# Mutating a nanobody against a bacterial DUF86 domain-containing protein

The most distinctive residue of this site was a valine one place from the target's C terminus, on a short tail beside an otherwise helical surface. The target was a bacterial DUF86 domain-containing protein, and the binder was a nanobody. All structures and binding effects here came from computational prediction, so treat them as reasonable guesses rather than measurements.

Target sequence: MDQVILAEKLESLRRCVQRIEDKTPKDIGSLVRDIDLQDILVVNLTRAVQISIDIGSHIISSANQPMPQTMGDVFTKLQELGAISLDTSERLKKAVGFRNIAVHNYEVINWEIVYAICRNSLRDFRQFAQEICRYAVL

Starting nanobody: QVQLVESGGGLVQAGGSLRLSCAASGFTLRTNSVAWFRRAPGKEREFVAAIRWKEGSTFYTDSVKGRFTISRDHAKNTVSLQMNSLRPEDTAVYYCATLDVDDWRFYWGQGTRVTVSA

A model of the two together, with the target as the first chain:
């Protein structure tokens, strides 16, 4: 396990989450009317999920474990290794579902769901980062 | 905002000792662990040692086990790295780093240079 790689990825995750916080408007109407805000929030949410998967994949590979077949299974494997809690695993699996919609079906994105994630669920990434830091001794 | 300041670097002959110190601003360091990293000329930064801030568990990369000892002092808000039996391969800039759990930013010191001559 390379702690320098993990620290760099965790900093990237923090920057994505910070960008979402800085750009999330006070009301959903502002989001629905502003294509630039839509793009900023979706790109950074998608990036945060991908970085979380990359962190998990690095840890799984370093533990000489078979790589999971799906993105969601990365978080299940991390929980089985004791790197993250069950609660964190379950919450980040839901974020994978959003990322898959955003990447493959951008035109059907439900902006009420995006807004709710940006307002209420960013702490899931913080909790993930804290648990990874504890596990990796960072 | 957390600030980290390393000290104690210098020039030493092989077989010698140095003690590095990492001082955090304020009296309370809110973190899971504090780590030392190093970067040798022309190489990427690498992990050296870490200490869990609360319970004091220590972790070392293989090349320094038995030669380096990491410790912390809650009252002084410091972490130290005692480096014994130094080798030319230990020549690097040494950095301390930590994650602040409140803002989840990594904080890095500016580094202190250690040169071990043959």
């Amino acid at each position: 396990m390379d702690q320098v790689i993990l620290a760099e990825k965790l900093e990237s995750l923090r920057r994505c989450v910070q960008r979402i916080e800085d750009k999330t408007p006070k009301d959903i109407g502002s989001l629905v009317r502003d294509i630039d805000l839509q793009d900023i929030l979706v790109v950074n949410l998608t990036r945060a999920v991908q970085i979380s998967i990359d962190i998990g994949s690095h840890i799984i590979s370093s533990a000489n474990q078979p790589m999971p077949q799906t993105m969601g299974d990365v978080f299940t494997k991390l929980q089985e290794l004791g790197a993250i809690s069950l609660d964190t695993s379950e919450r980040l699996k839901k974020a994978v579902g959003f990322r898959n919609i955003a990447v493959h079906n951008y035109e059907v994105i439900n902006w009420e769901i995006v807004y709710a994630i940006c307002r209420n669920s960013l702490r899931d990434f913080r909790q993930f980062a804290q648990e990874i830091c504890r596990y990796a001794v960072l | 905002q957390v600030q980290l300041v390393e000290s104690g670097g210098g020039l030493v002959q092989a077989g010698g000792s140095l003690r590095l110190s990492c001082a955090a601003s304020g009296f309370t360091l809110r973190t899971n662990s504090v780590a030392w990293f190093r970067r040798a000329p022309g190489k990427e930064r690498e992990f050296v040692a870490a200490i869990r801030w609360k319970e004091g568990s220590t972790f070392y990369t293989d090349s320094v086990k038995g030669r380096f000892t990491i410790s912390r002092d809650h009252a002084k808000n410091t972490v130290s790295l005692q480096m014994n039996s130094l080798r030319p391969e230990d020549t690097a800039v040494y950095y301390c780093a930590t994650l602040d759990v409140d803002d989840w930013r990594f904080y890095w010191g500016q580094g202190t240079r250690v040169t071990v001559s043959a």

Numbering is sequential along each chain and follows no antibody scheme. In the starting model, the nanobody's Ser33, Arg52 and Phe59 gathered around that valine, target Val137. CDR3 laid Leu99, Trp104 and Phe106 against the helices, while framework residues Phe37 and Phe47 met the target's N-terminal end.

## Phe59Tyr/Val101Lys

The first candidate changed Phe59 in CDR2, which rested on target Val137, and Val101 in CDR3, whose backbone hydrogen-bonded to target Gln130. Predicted binding was enhanced in this mutant, and it became the working design.

Tyr59 still lay on the valine, and Lys101 kept the backbone bond. The contacts did not explain the gain, and this pairing could not assign it to either mutation.

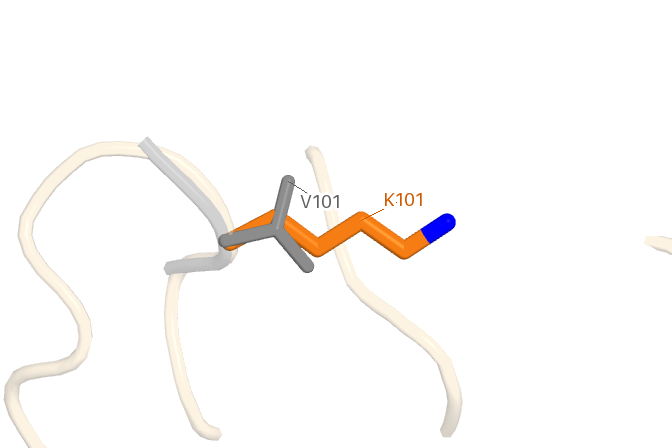
Val101Lys, with the old side chain gray and the new one orange; target residues, blue in close-ups, were too distant to draw here. Here and below, any dashes link polar atoms that lie close in one sampled model; some don't hold up in repeat predictions, and the text doesn't count them.

## Phe106Tyr

Phe106 in CDR3 sat among target Ala7, Leu10, Glu11 and Leu138, with a backbone hydrogen bond to Glu11. The computed verdict on adding a hydroxyl to its ring was that binding worsened, so Phe106 stayed.

Tyr106 retained only Ala7 and Leu138, and the backbone bond disappeared. Nanobody Ser33 also traded its packing on target Leu138 for a hydrogen bond to that residue's backbone. The largely nonpolar pocket probably accommodated the hydroxyl poorly, displacing the ring.

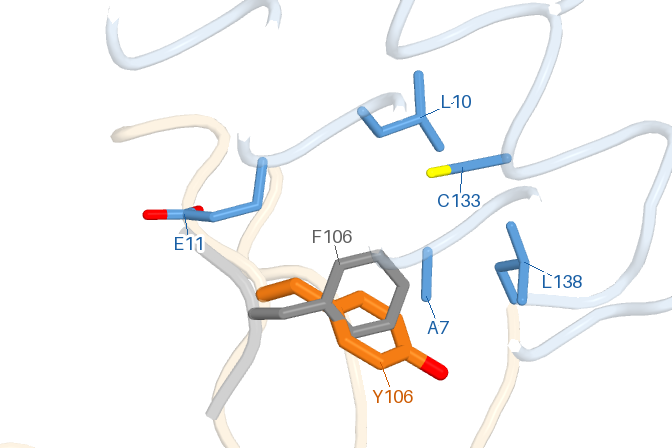
Phe106Tyr beside target Ala7, Leu10, Glu11, Cys133 and Leu138.

## Ser33Thr/Tyr59Phe

Ser33 in CDR1 touched target Val137 and Leu138, and Tyr59 touched Val137. Adding a methyl group at the first position and restoring phenylalanine at the second was predicted to be unfavorable for binding. Neither mutation was kept.

The new residues made the same contacts as the old, but nanobody Asn32 came off target Arg134, and Arg52 came off target Val137. Threonine may have nudged the tail away, although the lost hydroxyl at position 59 could also have mattered.

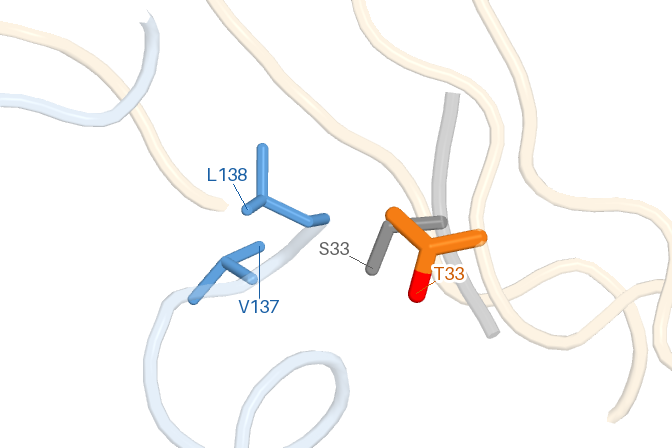
Ser33Thr with target Val137 and Leu138.

## Leu99Tyr

Leu99 in CDR3 leaned on target Cys133. As a variant of the working design, Leu99Tyr was a stronger binder in the prediction, and it was carried forward.

Tyr99 kept Cys133 and also reached target Gln130, about one helical turn away. A broad aromatic ring probably covered this face of the helix better than leucine had.

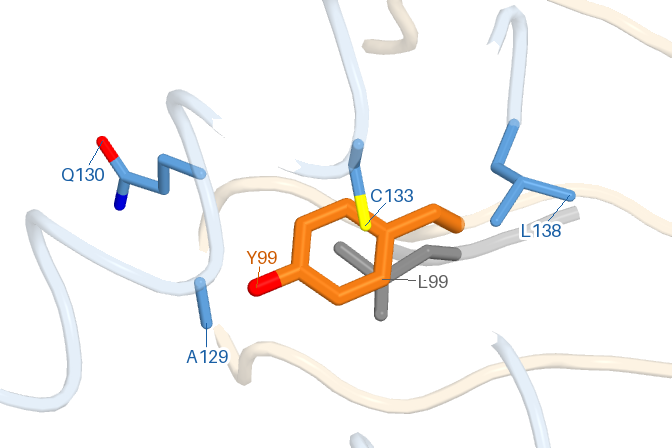
Leu99Tyr with target Ala129, Gln130, Cys133 and Leu138.

## Ser33Ile/Arg52Lys

Ser33 lay against target Val137 and Leu138. Arg52 in CDR2 also touched Val137 and hydrogen-bonded to the backbone of target Arg134, despite lying near its positive charge. On a quick read of the prediction, the double mutation seemed to hurt binding badly, and it was dropped.

The nanobody could not be placed reliably, leaving no new contacts to interpret. Isoleucine might have crowded the tail, and lysine lacks arginine's flat, hydrogen-bonding guanidinium group, but the effects could not be separated.

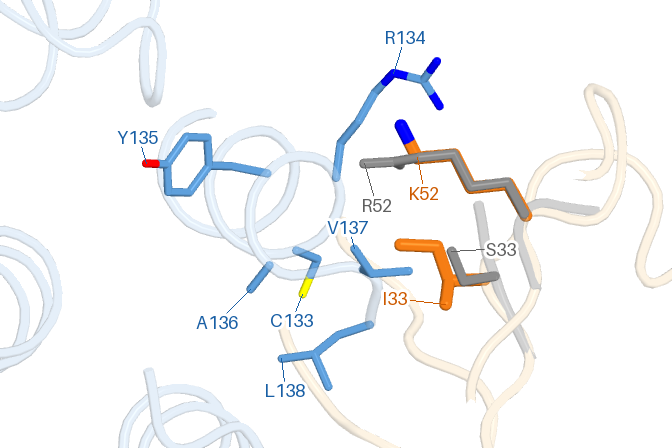
Ser33Ile/Arg52Lys laid onto the earlier design's pose, with the target stretch from Cys133 to Leu138.

## Ser33Trp

This candidate changed only Ser33, the small neighbor of target Val137 and Leu138. Modelled binding was greatly diminished in the mutant, so serine stayed.

Again, no trustworthy bound arrangement emerged, but here a single mutation was responsible. The likeliest reading was that an indole could not fit where the target's tail met the nanobody.

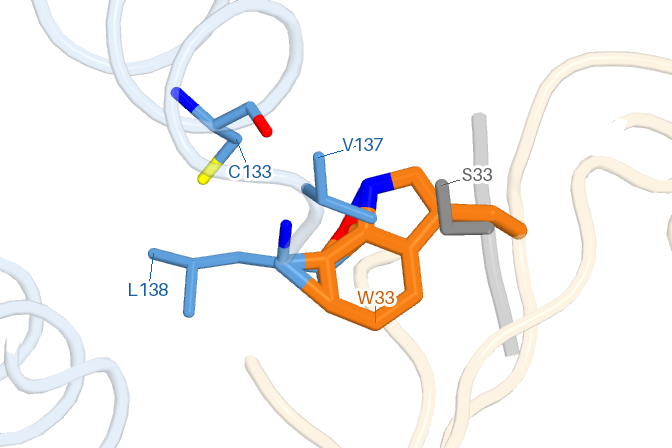
Ser33Trp with target Cys133, Val137 and Leu138.

## Ser33Leu/Phe106Tyr

Ser33 bordered target Val137 and Leu138, while Phe106 contacted target Ala7, Leu10, Glu11, Leu138 and, by this stage, Cys133. The predicted verdict on replacing them together was much worse binding, and the working design stood.

The complex was too uncertain to inspect. Phe106Tyr had already been unfavorable alone, and leucine plausibly added crowding at the tail, though its share of the loss was unknown.

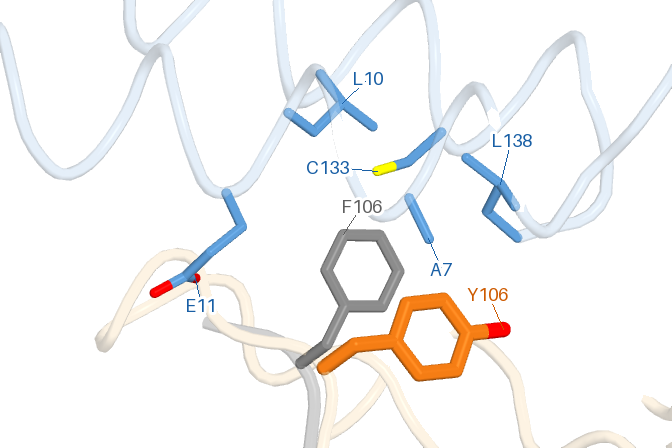
Phe106Tyr among target Ala7, Leu10, Glu11, Cys133 and Leu138.

## Asn32Ala/Phe106His

Asn32 in CDR1 only grazed target Gln130, Arg134 and Leu138, whereas Phe106 filled its pocket and bonded through its backbone to target Glu11. This pair of mutations was computed to be unfavorable for binding and was set aside.

Ala32 just brushed Arg134. His106 kept target Ala7, Leu10 and Leu138 but lost Cys133 and Glu11, including the hydrogen bond. Elsewhere, nanobody Ser33 gained a bond to the Leu138 backbone, and framework Arg45 met target Val4. A smaller, more polar ring probably suited the pocket less well, although Asn32Ala could have contributed.

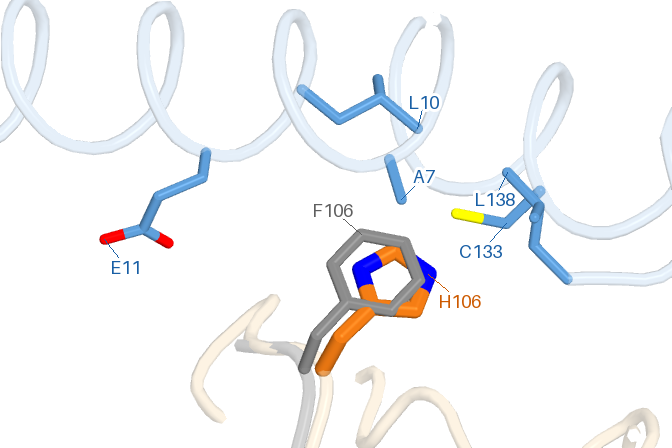
Phe106His with target Ala7, Leu10, Glu11, Cys133 and Leu138.

## Lys101Val

Lys101 used its backbone to hydrogen-bond to target Gln130. With the original valine restored, the variant was expected to bind about as well as the working design, which kept lysine.

The backbone of Val101 bonded to target Arg126 instead, and nanobody Trp104 lost touch with target Leu13. Side-chain identity apparently mattered little at a position that worked through its main chain. That suggested, without proving, that Phe59Tyr had supplied the first candidate's gain.

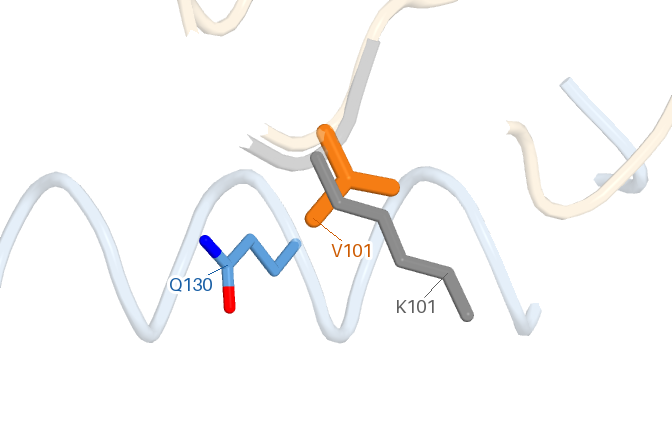
Lys101Val beside target Gln130.

## Tyr59Leu

Tyr59 rested its ring on target Val137. Swapping it for leucine seemed to help binding in the model, and Leu59 joined Tyr99 and Lys101 in the working design.

Leucine touched the same valine, so no new partner accounted for the gain. Its branched aliphatic side chain may simply have fitted that small hydrophobic surface more snugly.

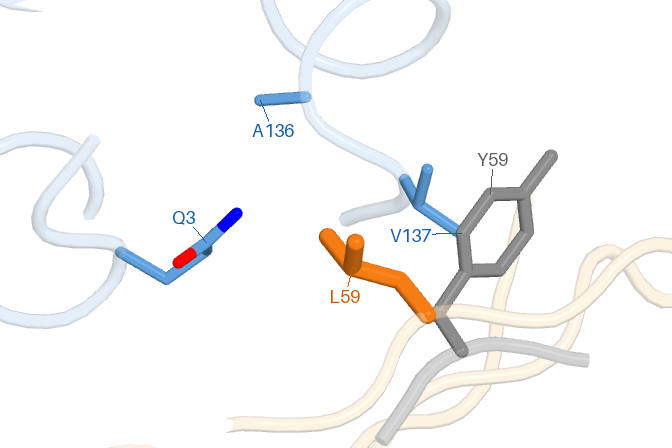
Tyr59Leu with target Gln3, Ala136 and Val137.

## Trp104Tyr/Arg105Trp

Trp104 in CDR3 bridged target helices, touching Leu13, Arg14 and Val17 on one side and Phe125, Arg126 and Ala129 on the other. Its neighbor Arg105 lay against target Arg14 despite their like charges. Predicted binding was sharply diminished in the double mutant, which was discarded.

Tyr104 no longer reached Leu13 or Phe125. Trp105 contacted target Glu11 and Arg14, but nanobody Phe106 lost its backbone bond to Glu11. Any relief of charge repulsion was apparently outweighed, perhaps by poorer filling at position 104, a loop disturbed by Trp105, or both.

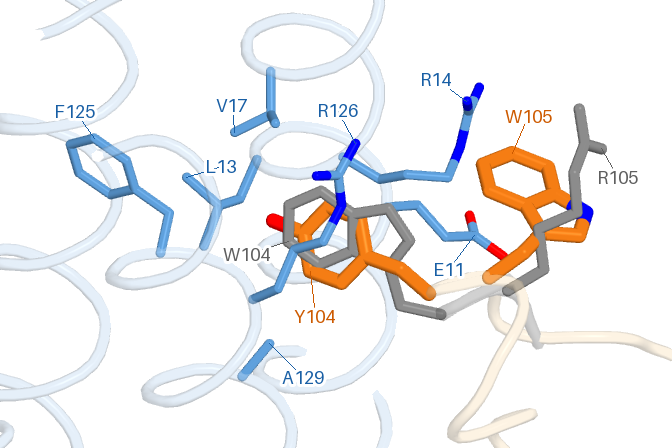
Trp104Tyr/Arg105Trp with target Glu11, Leu13, Arg14, Val17, Phe125, Arg126 and Ala129.

## Asn32Gln

In the current working design, Asn32 hydrogen-bonded to the backbone of target Leu138. The computed verdict on lengthening it by a methylene was that binding held steady, and asparagine was retained.

Gln32 bonded to the backbone of target Arg134 instead and also lay against that residue. One backbone partner seemed to be a fair exchange for another.

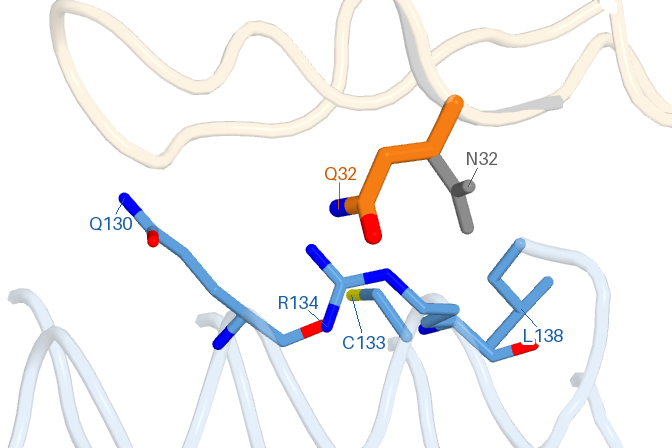
Asn32Gln with target Gln130, Cys133, Arg134 and Leu138.

## Phe106Ile

The ring of Phe106 was surrounded by target Ala7, Leu10, Glu11, Cys133 and Leu138. Isoleucine there was predicted to be highly unfavorable for binding and was not adopted.

Ile106 preserved the backbone bond to Glu11, yet its packing shrank to Ala7 alone. Hydrophobicity was evidently not enough, and the pocket probably needed the reach and flat shape of a phenyl ring.

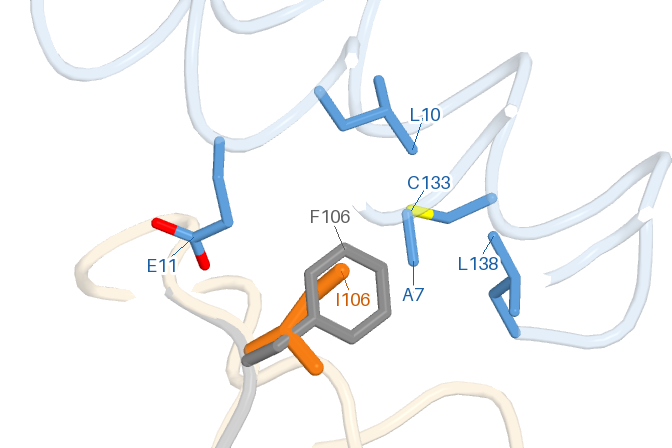
Phe106Ile with target Ala7, Leu10, Glu11, Cys133 and Leu138.

## Ile51Trp

Ile51 in CDR2 made only glancing contact with target Val137. As a variant of the working design, Ile51Trp was modelled as a weaker binder, so isoleucine remained.

Trp51 found no consistent partner on the target, and nanobody Ser33 and Ala50 lost their hold on Val137. The nanobody's Tyr99 gained target Leu138, but its Lys54 came near the like charge of target Arg134. The bulky residue probably acted indirectly, reshaping the surface that cradled the valine.

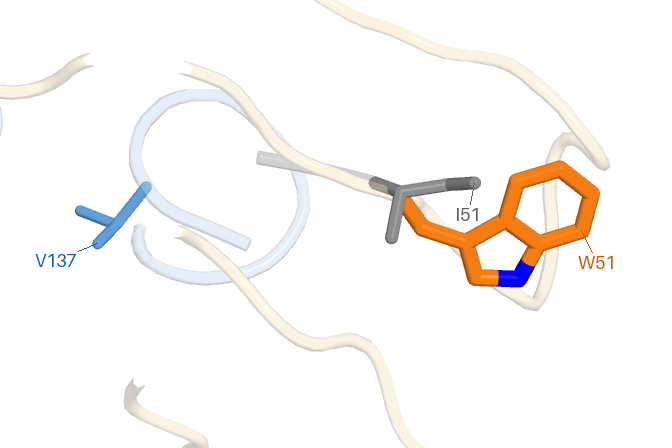
Ile51Trp with target Val137.

## Ser33Val

This candidate put valine in place of Ser33, next to target Val137 and Leu138. A quick look at the prediction suggested that it hurt binding, and the working design was unchanged.

Val33 still touched the same tail residues, but nanobody Ala50 lost contact with Val137. Even modest extra bulk may have propped the tail away, consistent with the larger penalty for tryptophan. Losing the serine hydroxyl could also have contributed.

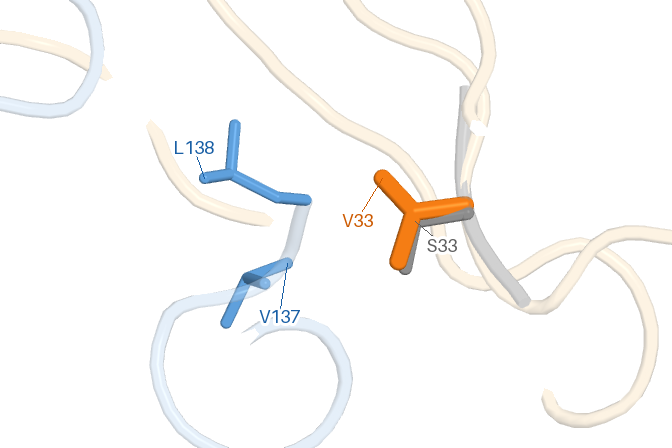
Ser33Val with target Val137 and Leu138.

## Ser33Ile/Tyr99Lys

Ser33 supported target Val137 and Leu138, while Tyr99 covered target Cys133. Computed binding fell steeply in this mutant, and neither mutation was carried forward.

There was no dependable model of the complex. Crowding at position 33 would fit the earlier results, and a charge on the largely nonpolar patch around Cys133 might have added to it. Tyr99Lys was never tested alone, however.

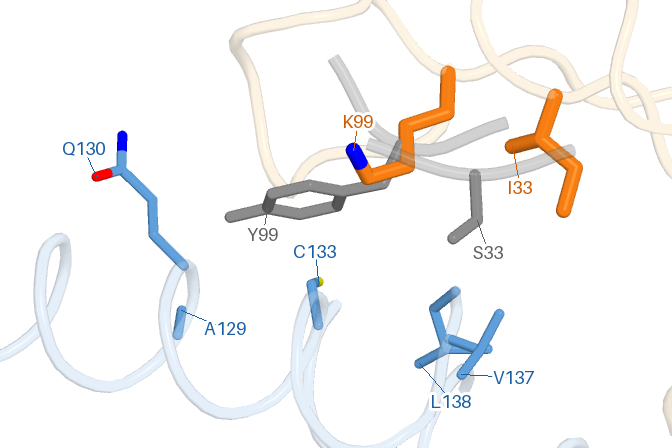
Ser33Ile/Tyr99Lys with target Ala129, Gln130, Cys133, Val137 and Leu138.

## Tyr99Trp

Here Tyr99, lying on target Cys133, gave way to a larger aromatic residue. The mutation was predicted to be neutral for binding, and tyrosine stayed.

Trp99 kept Cys133 and added target Ala129 without a clear benefit. Either ring apparently covered this part of the helix adequately.

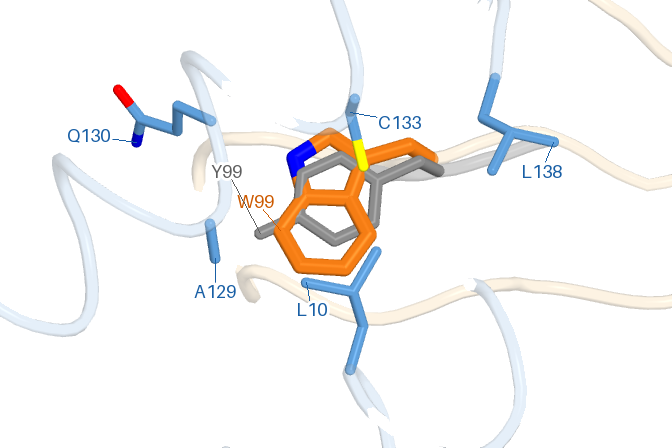
Tyr99Trp with target Leu10, Ala129, Gln130, Cys133 and Leu138.

## Phe59Leu/Leu99Tyr/Val101Lys and what the target wanted

The best design overall carried Phe59Leu/Leu99Tyr/Val101Lys relative to the start. Its predicted binding was far better, and its interface was modelled with confidence.

Final nanobody: QVQLVESGGGLVQAGGSLRLSCAASGFTLRTNSVAWFRRAPGKEREFVAAIRWKEGSTLYTDSVKGRFTISRDHAKNTVSLQMNSLRPEDTAVYYCATYDKDDWRFYWGQGTRVTVSA

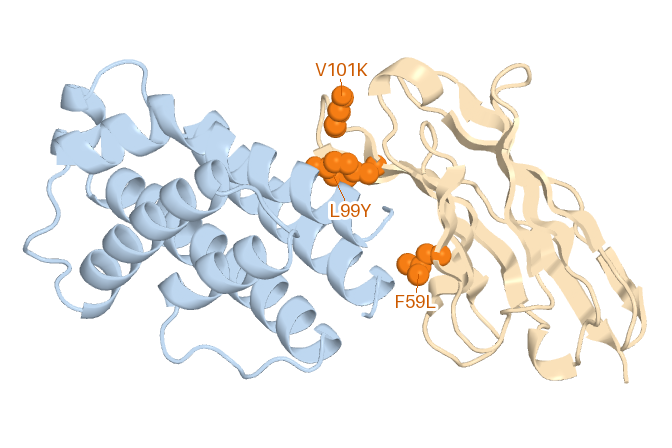
The whole final complex, with the target pale blue, the nanobody pale orange and the side chains that differ from the start as orange spheres.

Along the target's helices, the predictions favored aromatic side chains in CDR3. The clearest case was Phe106, whose plain phenyl ring fitted among target Ala7, Leu10, Cys133 and Leu138 while its backbone bonded to Glu11. Position 99 did well with tyrosine or tryptophan over target Cys133. Trp104 spanned the helices and looked worth preserving, although it was only changed together with Arg105.

Around target Val137 and Leu138, the predictions favored a compact cradle, with a small serine at nanobody position 33 and leucine at 59. Ala50 and Arg52 completed it, though neither was tested alone. There was more freedom at position 32, which accepted asparagine or glutamine, and at 101, which accepted lysine or valine. The things to avoid, by these predictions, were extra bulk at 33 or 51 and a more polar or shorter side chain at 106.